# Minibinder mutants against Listeria exonuclease SbcC

Target, exonuclease SbcC from Listeria (possibly a single domain): MNNQDQNLEKQLMELGKEEKKLKEELNTLNWEFDQFSSLQEMLSDSEFSSTSILFGETFKAPRTQILASRIDEIYKNQQTDSTEQTEKYLNTFFGQLTAEQALVSKRLLHVQAEKEQIQNQSINPR

Starting binder: MKSVKEEVKEIKKEFIEMRKRLKKLIKKNKGSKKEYLESALNASLYFEFELKRLARRFKKSGGKDEELKEEIKELIKKMKDFAEEVEEFIEEN

Co-folded model of the target and the binder:
Amino acid sequence: MNNQDQNLEKQLMELGKEEKKLKEELNTLNWEFDQFSSLQEMLSDSEFSSTSILFGETFKAPRTQILASRIDEIYKNQQTDSTEQTEKYLNTFFGQLTAEQALVSKRLLHVQAEKEQIQNQSINPR
Amino acid sequence: MKSVKEEVKEIKKEFIEMRKRLKKLIKKNKGSKKEYLESALNASLYFEFELKRLARRFKKSGGKDEELKEEIKELIKKMKDFAEEVEEFIEEN
Repeated sequence: MNNQDQNLEKQLMELGKEEKKLKEELNTLNWEFDQFSSLQEMLSDSEFSSTSILFGETFKAPRTQILASRIDEIYKNQQTDSTEQTEKYLNTFFGQLTAEQALVSKRLLHVQAEKEQIQNQSINPR
Repeated sequence: MKSVKEEVKEIKKEFIEMRKRLKKLIKKNKGSKKEYLESALNASLYFEFELKRLARRFKKSGGKDEELKEEIKELIKKMKDFAEEVEEFIEEN
């Protein structure tokens, strides 16, 4: 194995590590999104305002759980703008989460394309 | 010049068509391309929720809150930029 083959093999190994990291990040973000989507659905239920549900105890995904706990505090304080404040927190979280999903998935696609290019160089060097 | 109400109506139509296209492409694709398309679909839902929230507040103001008007216009610009980004991805992949 010559030095060029060793360099390509090292590059493929480093890209493989990055790919695994990005897949794990994306899986975590997708888990948060699924939990957040459930929170949104529960809050949109017309019967929600008549119940005492502690959302902070309902969700396990860390970022969604923190969001849910903040919503519990908003309703506990019984402020006149609770609906507006809740919607603002939901939409801020929604925007941040979806931006992260898009960024990570785009980076993952780039890494996979780079791996394919290097693999093509080692098999069919043109 | 287009009114804010007309701009909101137009961008909503554009996003409905974009989501239909994204759903079809998601069915045809696998792997990381599918993951990006799903993320783009999620982001499109965020944009609609945020637009709905701002438009509702603007309507409650009787159409007279200039800060909300500017927020809506800025969001619509971001939505148009996003739709262009999605289109570029589809054309390149």

All structures, and all verdicts on whether a change helped binding, were computed rather than measured.

## 1. Tyr36→Trp/Glu85→Gln/Phe89→Met

This mutant was predicted to be strongly deleterious, and the starting design remained the incumbent. Binder Tyr36 had rested against target Lys106, while in helix 3 Glu85 formed a salt bridge with that lysine and Phe89 contacted target Leu109. The mutant could not be placed reliably on the target, and no single change could be blamed.

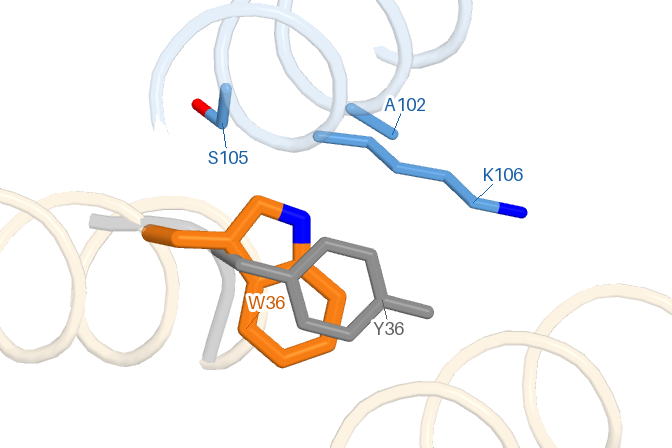
Tyr36→Trp near target Ala102, Ser105 and Lys106, with the old side chain gray, the new one orange and target residues blue. Each close-up shows one of several predicted models, with close polar atoms joined by dashes; the text follows the consensus of the predictions, so the two can differ.

## 2. Tyr36→Leu/Tyr46→Thr/Arg53→Tyr

Predicted affinity fell sharply, and no dependable complex emerged. Along binder helix 2, Tyr36 had met target Lys106, Tyr46 had covered Phe94 and Gly95, and Arg53 had lain against Glu87. Glycine leaves room for a flat ring, which a short threonine would probably fail to fill.

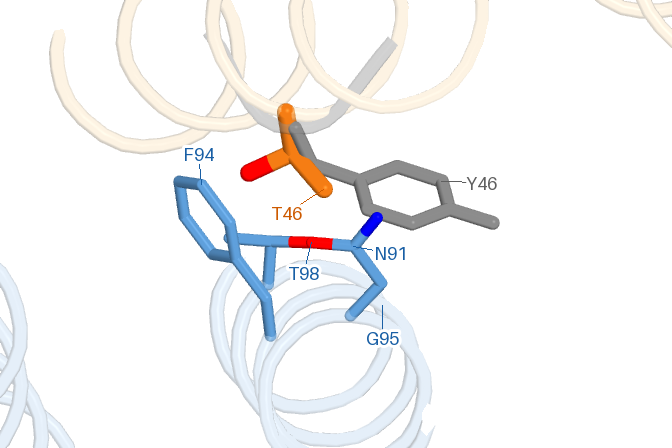
Tyr46→Thr, overlaid on the earlier pose, with target Asn91, Phe94, Gly95 and Thr98.

## 3. Glu85→Ala

The predicted effect was strongly negative, leaving the binding mode uncertain. Alanine removed the carboxylate that had paired with target Lys106. Losing that salt bridge was a plausible cause, although the glutamate may also have supported the binder's own structure.

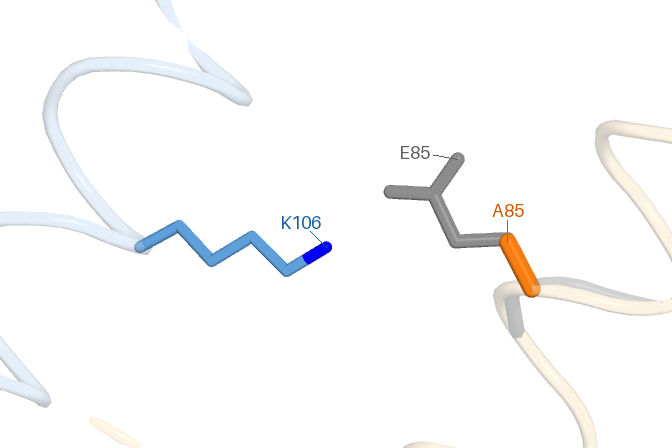
Glu85→Ala, overlaid on the earlier pose, with target Lys106.

## 4. Ser39→Ala

This change was predicted to be beneficial, and the mutant became the incumbent. In helix 2, Ser39 had hydrogen-bonded to the backbone of target Gln101 and nestled against Gln101 and Ala102. Alanine gave up the bond but kept both packing contacts, and binder Phe49 gained contact with target Asn91. A small, nonpolar, helix-favoring residue apparently suited this spot better than a hydroxyl.

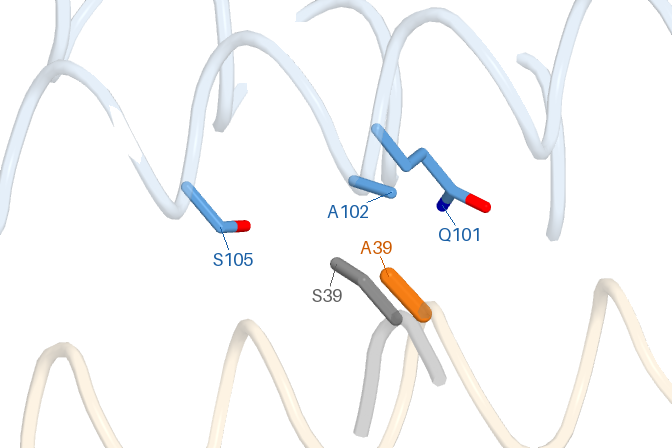
Ser39→Ala beside target Gln101, Ala102 and Ser105.

## 5. Glu35→Asp/Glu38→Lys/Phe49→Tyr

The combination was predicted to be neutral and was not kept. The shorter Asp35 still reached target Leu26 but lost the glutamate's hydrogen bond to Asn30. Binder position 38 had no consistent target contact with either charge, and the ring at 49 exchanged target Asn91 for Phe94.

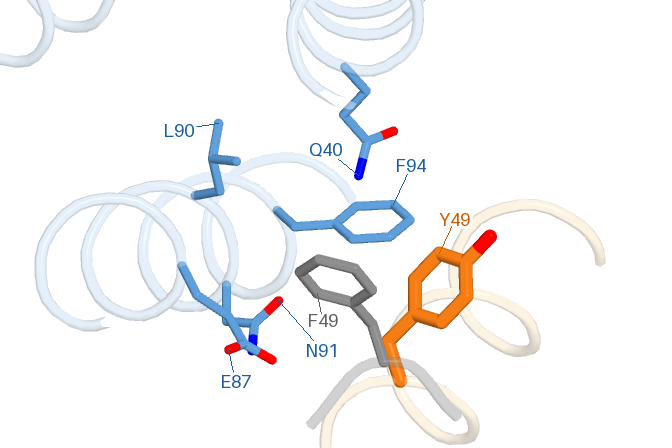
Phe49→Tyr among target Gln40, Glu87, Leu90, Asn91 and Phe94.

## 6. Ala43→Ser/Arg56→His

The pair was computed to be highly unfavorable, with no trustworthy docking. Binder Ala43 had only grazed target Thr98, whereas Arg56 had formed a salt bridge with target Glu87. Histidine is shorter and mostly uncharged, so it probably could not replace that arginine, but the serine may also have contributed.

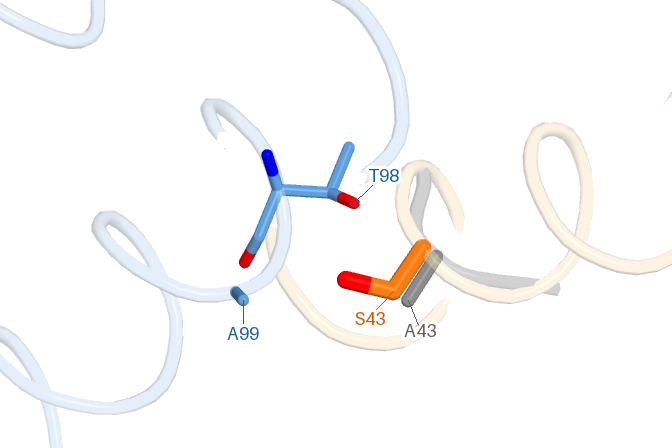
Ala43→Ser, overlaid on the earlier pose, with target Thr98 and Ala99.

## 7. Glu35→Asp/Ala43→Val

Predicted affinity rose substantially, making this mutant the incumbent. Val43 turned a glancing contact with target Thr98 into proper packing, plausibly because its branched side chain filled space beside the threonine's methyl group. Asp35 again kept target Leu26 and lost the bond to Asn30, and binder Phe49 lost contact with target Asn91. Valine seemed the likelier source of the gain, though it was not tested alone.

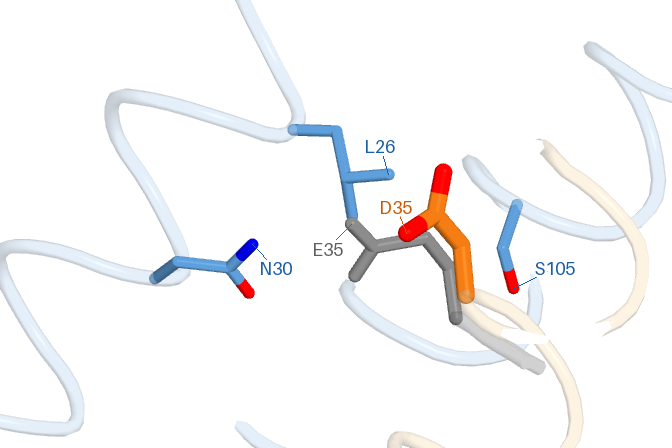
Glu35→Asp near target Leu26, Asn30 and Ser105.

## 8. Glu85→Met

Methionine here was predicted to be severely deleterious, and the complex could not be modelled with confidence. Binder Glu85 had no persistent target contact in the incumbent, so the contacts did not explain the result. As with alanine, the lost charge may have mattered near target Lys106 or within the binder.

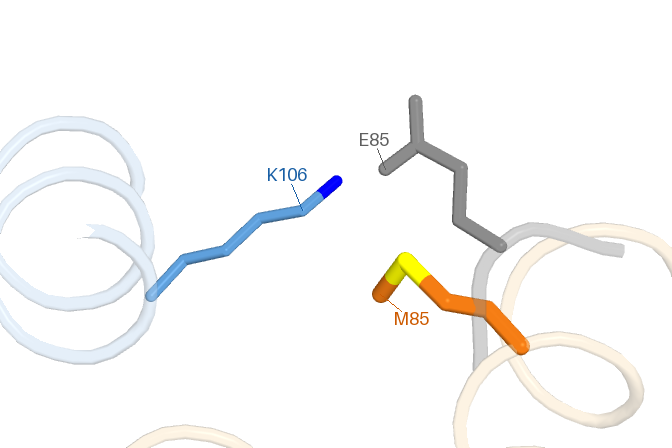
Glu85→Met with target Lys106.

## 9. Glu50→Leu

Predicted affinity fell steeply, and no credible binding mode remained. Glu50, in binder helix 2, had hydrogen-bonded to target Asn91. Leucine offers that amide no polar partner, which suggested that the bond helped fix the helix in place.

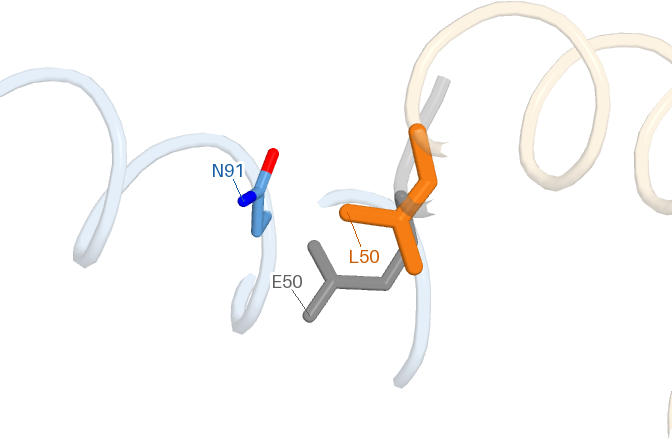
Glu50→Leu with target Asn91.

## 10. Phe49→Leu/Glu50→Asp

The predicted effect was markedly negative. Leu49 gave up the phenylalanine's contact with target Phe94 and only brushed Asn91. Asp50 kept the charge but lost the bond to Asn91, presumably for lack of reach.

Elsewhere, binder Asn42 lost its bond to target Gln101, Arg53 left Glu87, and Arg57 lost its salt bridge with Glu84. New contacts from binder Asn42 to target Phe94 and from binder Asn93 to target Leu109 evidently did not compensate.

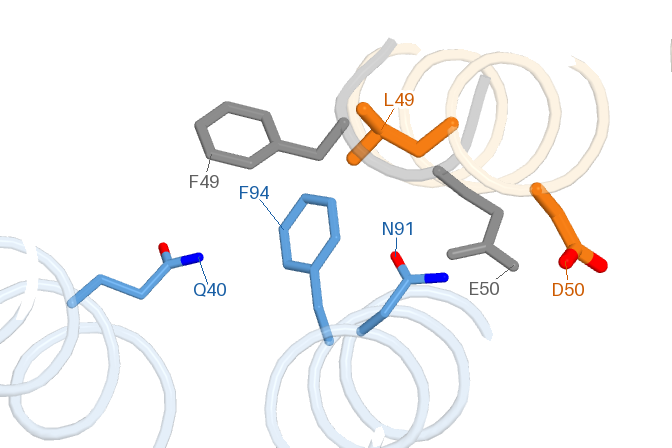
Phe49→Leu/Glu50→Asp near target Gln40, Asn91 and Phe94.

## 11. Asp35→His/Val43→Ile/Arg53→Val

This mutant was computed to be unfavorable. His35 added target Leu108 to the Leu26 contact, but Ile43 only skimmed Thr98 and Ala102, and the short Val53 scarcely reached Glu87.

Binder Tyr46 gained a hydrogen bond to target Asn91, and Phe49 gained contacts with Leu90 and Asn91. However, binder Glu50 lost its bond to Asn91, Ala39 left Ala102, and Asn42 left Thr98. Helix 2 appeared to have settled into a poorer fit.

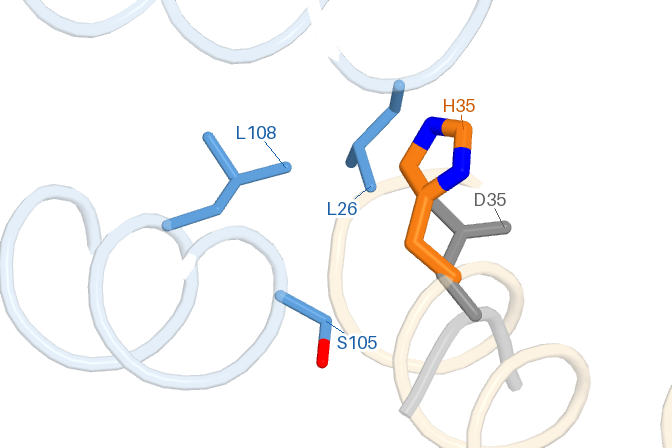
Asp35→His near target Leu26, Ser105 and Leu108.

## 12. Ser32→Tyr/Asn42→Asp

Predicted affinity fell a long way, and the binder found no reliable position. Ser32 had tucked against target Leu108 and Leu109 and hydrogen-bonded to Gln112, a site that tyrosine might crowd. Asn42 had contacted target Phe33 and Thr98 and bonded to Gln101. Aspartate would remove its hydrogen-bond donor and put a charge beside a nonpolar ring.

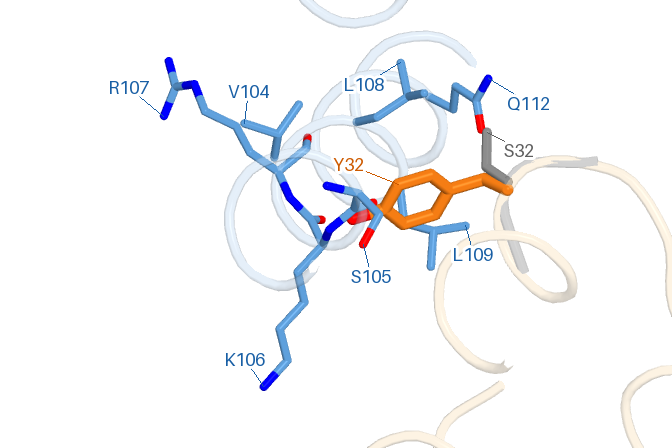
Ser32→Tyr, overlaid on the earlier pose, with target Val104 through Leu109 and Gln112.

## 13. Asp35→Glu/Phe49→Ser/Arg57→Met

The predicted effect was positive, and this mutant took over as the incumbent. Restoring Glu35 recovered the hydrogen bond to target Asn30 while keeping Leu26. Ser49 stayed against target Phe94 and bonded to Asn91 through both side chain and backbone. Met57 gave up the arginine's salt bridge with target Glu84 and made no lasting contact. The added hydrogen bonds may have outweighed that loss, but no change was isolated.

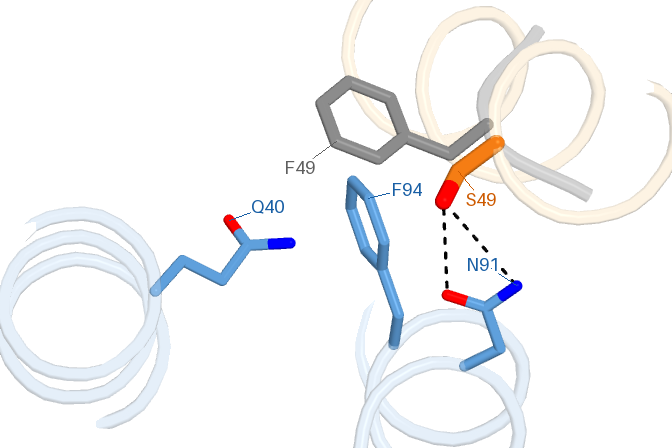
Phe49→Ser near target Gln40, Asn91 and Phe94.

## 14. Glu50→Gly

Glycine was computed to be very unfavorable. It lost the hydrogen bond to target Asn91 and hardly touched that residue. Neighboring Ser49 lost its backbone bond to Asn91 and its contact with Phe94, while binder Asn42 gained target Phe94 but lost its bond to Gln101. Removing the glutamate seemed to unsettle a whole stretch of the interface, perhaps aggravated by glycine's flexibility.

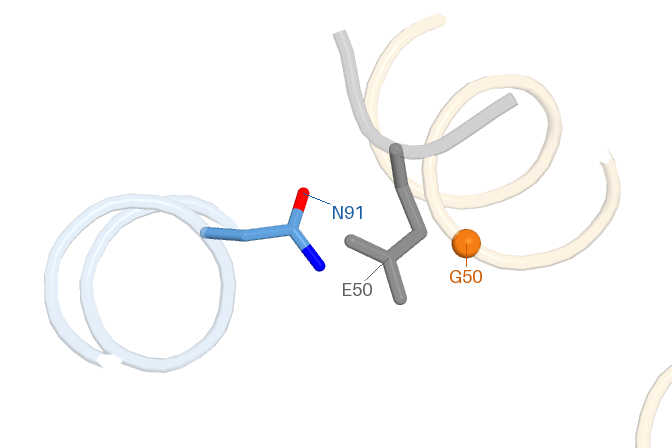
Glu50→Gly with target Asn91.

## 15. Val43→Ala/Glu50→Thr/Arg53→Gln

These changes were predicted to be strongly deleterious, despite many new contacts. Ala43 kept target Thr98, bonded to it through the backbone and added Ala99. Thr50 bonded to the backbone of target Thr92 instead of to Asn91. Gln53 kept target Glu87 and Lys88, added Glu84, and bonded to Asn91 and the backbones of Glu84 and Lys88. Binder Tyr46 also gained target Thr98, and Phe47 gained Gly95 and Ala99.

At the start of helix 2, however, Ser32 left target Leu108, and Glu35 lost both Leu26 and Asn30. The binder had apparently shifted at that end's expense.

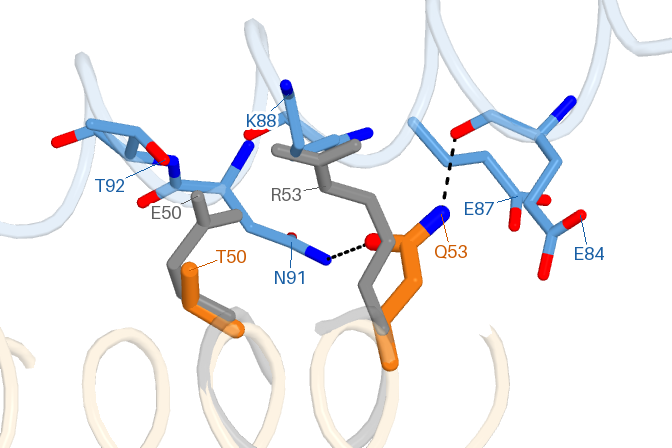
Arg53→Gln/Glu50→Thr with target Glu84, Glu87, Lys88, Asn91 and Thr92, the old binder overlaid on the new pose.

## 16. Glu50→Leu

In this incumbent too, predicted affinity fell drastically and no convincing complex formed. Leucine again removed the glutamate's hydrogen bond to target Asn91. Having Ser49 as another partner for that asparagine evidently did not make Glu50 dispensable.

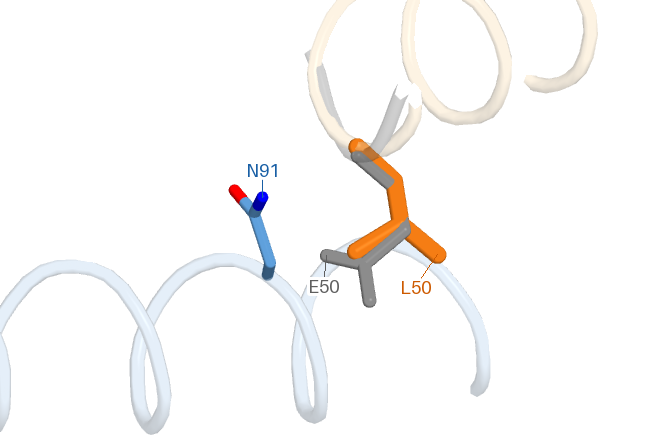
Glu50→Leu, overlaid on the earlier pose, with target Asn91.

## 17. Lys9→Leu/Leu45→Gly

The pair was computed to be neutral, so the incumbent stood. Position 9, in binder helix 1, made no steady contact with the target as either residue. Position 45, in helix 2, only grazed target Phe94 before and after. Both seemed peripheral to binding.

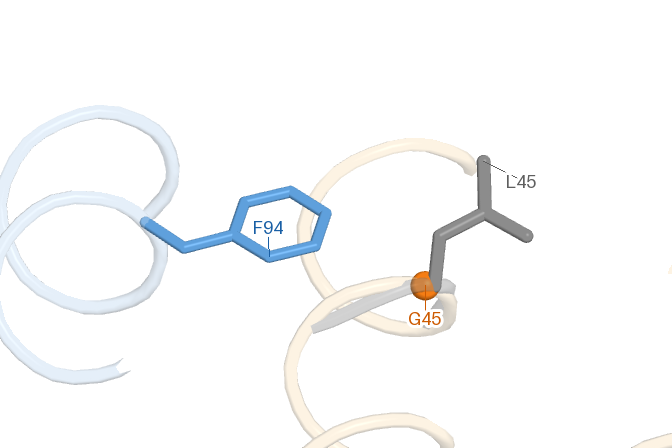
Leu45→Gly with target Phe94.

## 18. Ser32→Leu/Lys33→Val/Glu50→Leu

The predicted effect was severely negative, with the binder's placement unresolved. Leu32 removed the hydroxyl that had bonded to target Gln112 beside Leu108 and Leu109, while binder Lys33 had made only slight contact with Leu109. Leu50 had been as damaging alone, so little could be learned about the other changes.

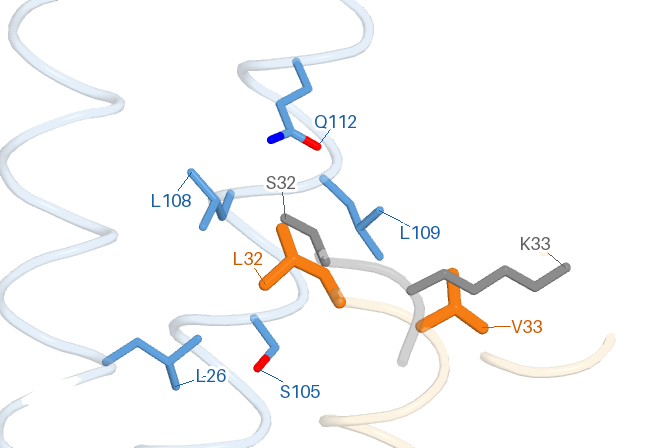
Ser32→Leu/Lys33→Val near target Leu26, Ser105, Leu108, Leu109 and Gln112.

## The best design and what the predictions favored

Mutant 13 was the best overall, with a confidently modelled interface and much higher predicted affinity than the start. It carried Ser39→Ala/Ala43→Val/Phe49→Ser/Arg57→Met, position 35 having returned to glutamate.

Final binder: MKSVKEEVKEIKKEFIEMRKRLKKLIKKNKGSKKEYLEAALNVSLYFESELKRLARMFKKSGGKDEELKEEIKELIKKMKDFAEEVEEFIEEN

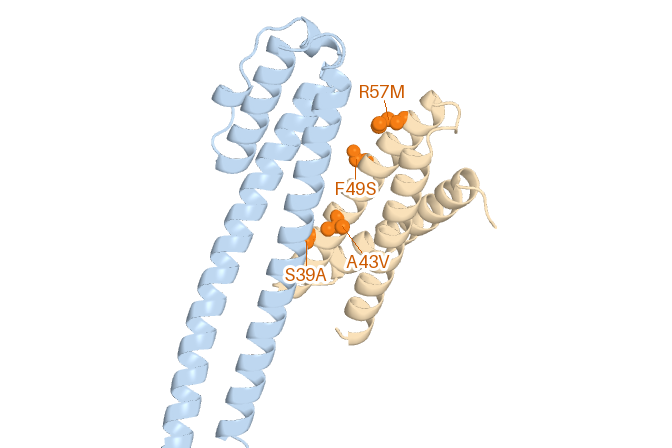
The whole final complex, with the target pale blue, the binder pale orange and side chains that differ from the start as orange spheres.

The predictions favored a binder whose helix 2 engaged the target from end to end. At its start, a small polar Ser32 met target Leu108, Leu109 and Gln112, Glu35 reached Leu26 and Asn30, and Tyr36 covered Ala102 and Lys106. The middle favored compact nonpolar residues, with Ala39 against target Gln101 and Ala102 and Val43 against Thr98. Alongside them, the amide of Asn42 bonded to target Gln101 and the ring of Tyr46 lay over Phe94 and Gly95.

Farther along, target Asn91 was best served by the polar Ser49 and Glu50, and the acidic Glu87 and Glu84 by long basic side chains at binder positions 53, 56 and 60. Helix 3 supplied Phe89 against target Leu109.

The firmest evidence, from single changes, favored alanine over serine at 39 and keeping glutamate at 50 and 85, even though Glu85 lacked a steady target contact in later models. Combined changes argued more tentatively against bulk at 32, an acid at 42, a small residue at 46 and replacing the arginines at 53 and 56. Extra contacts did not raise predicted affinity when they came at the cost of established ones.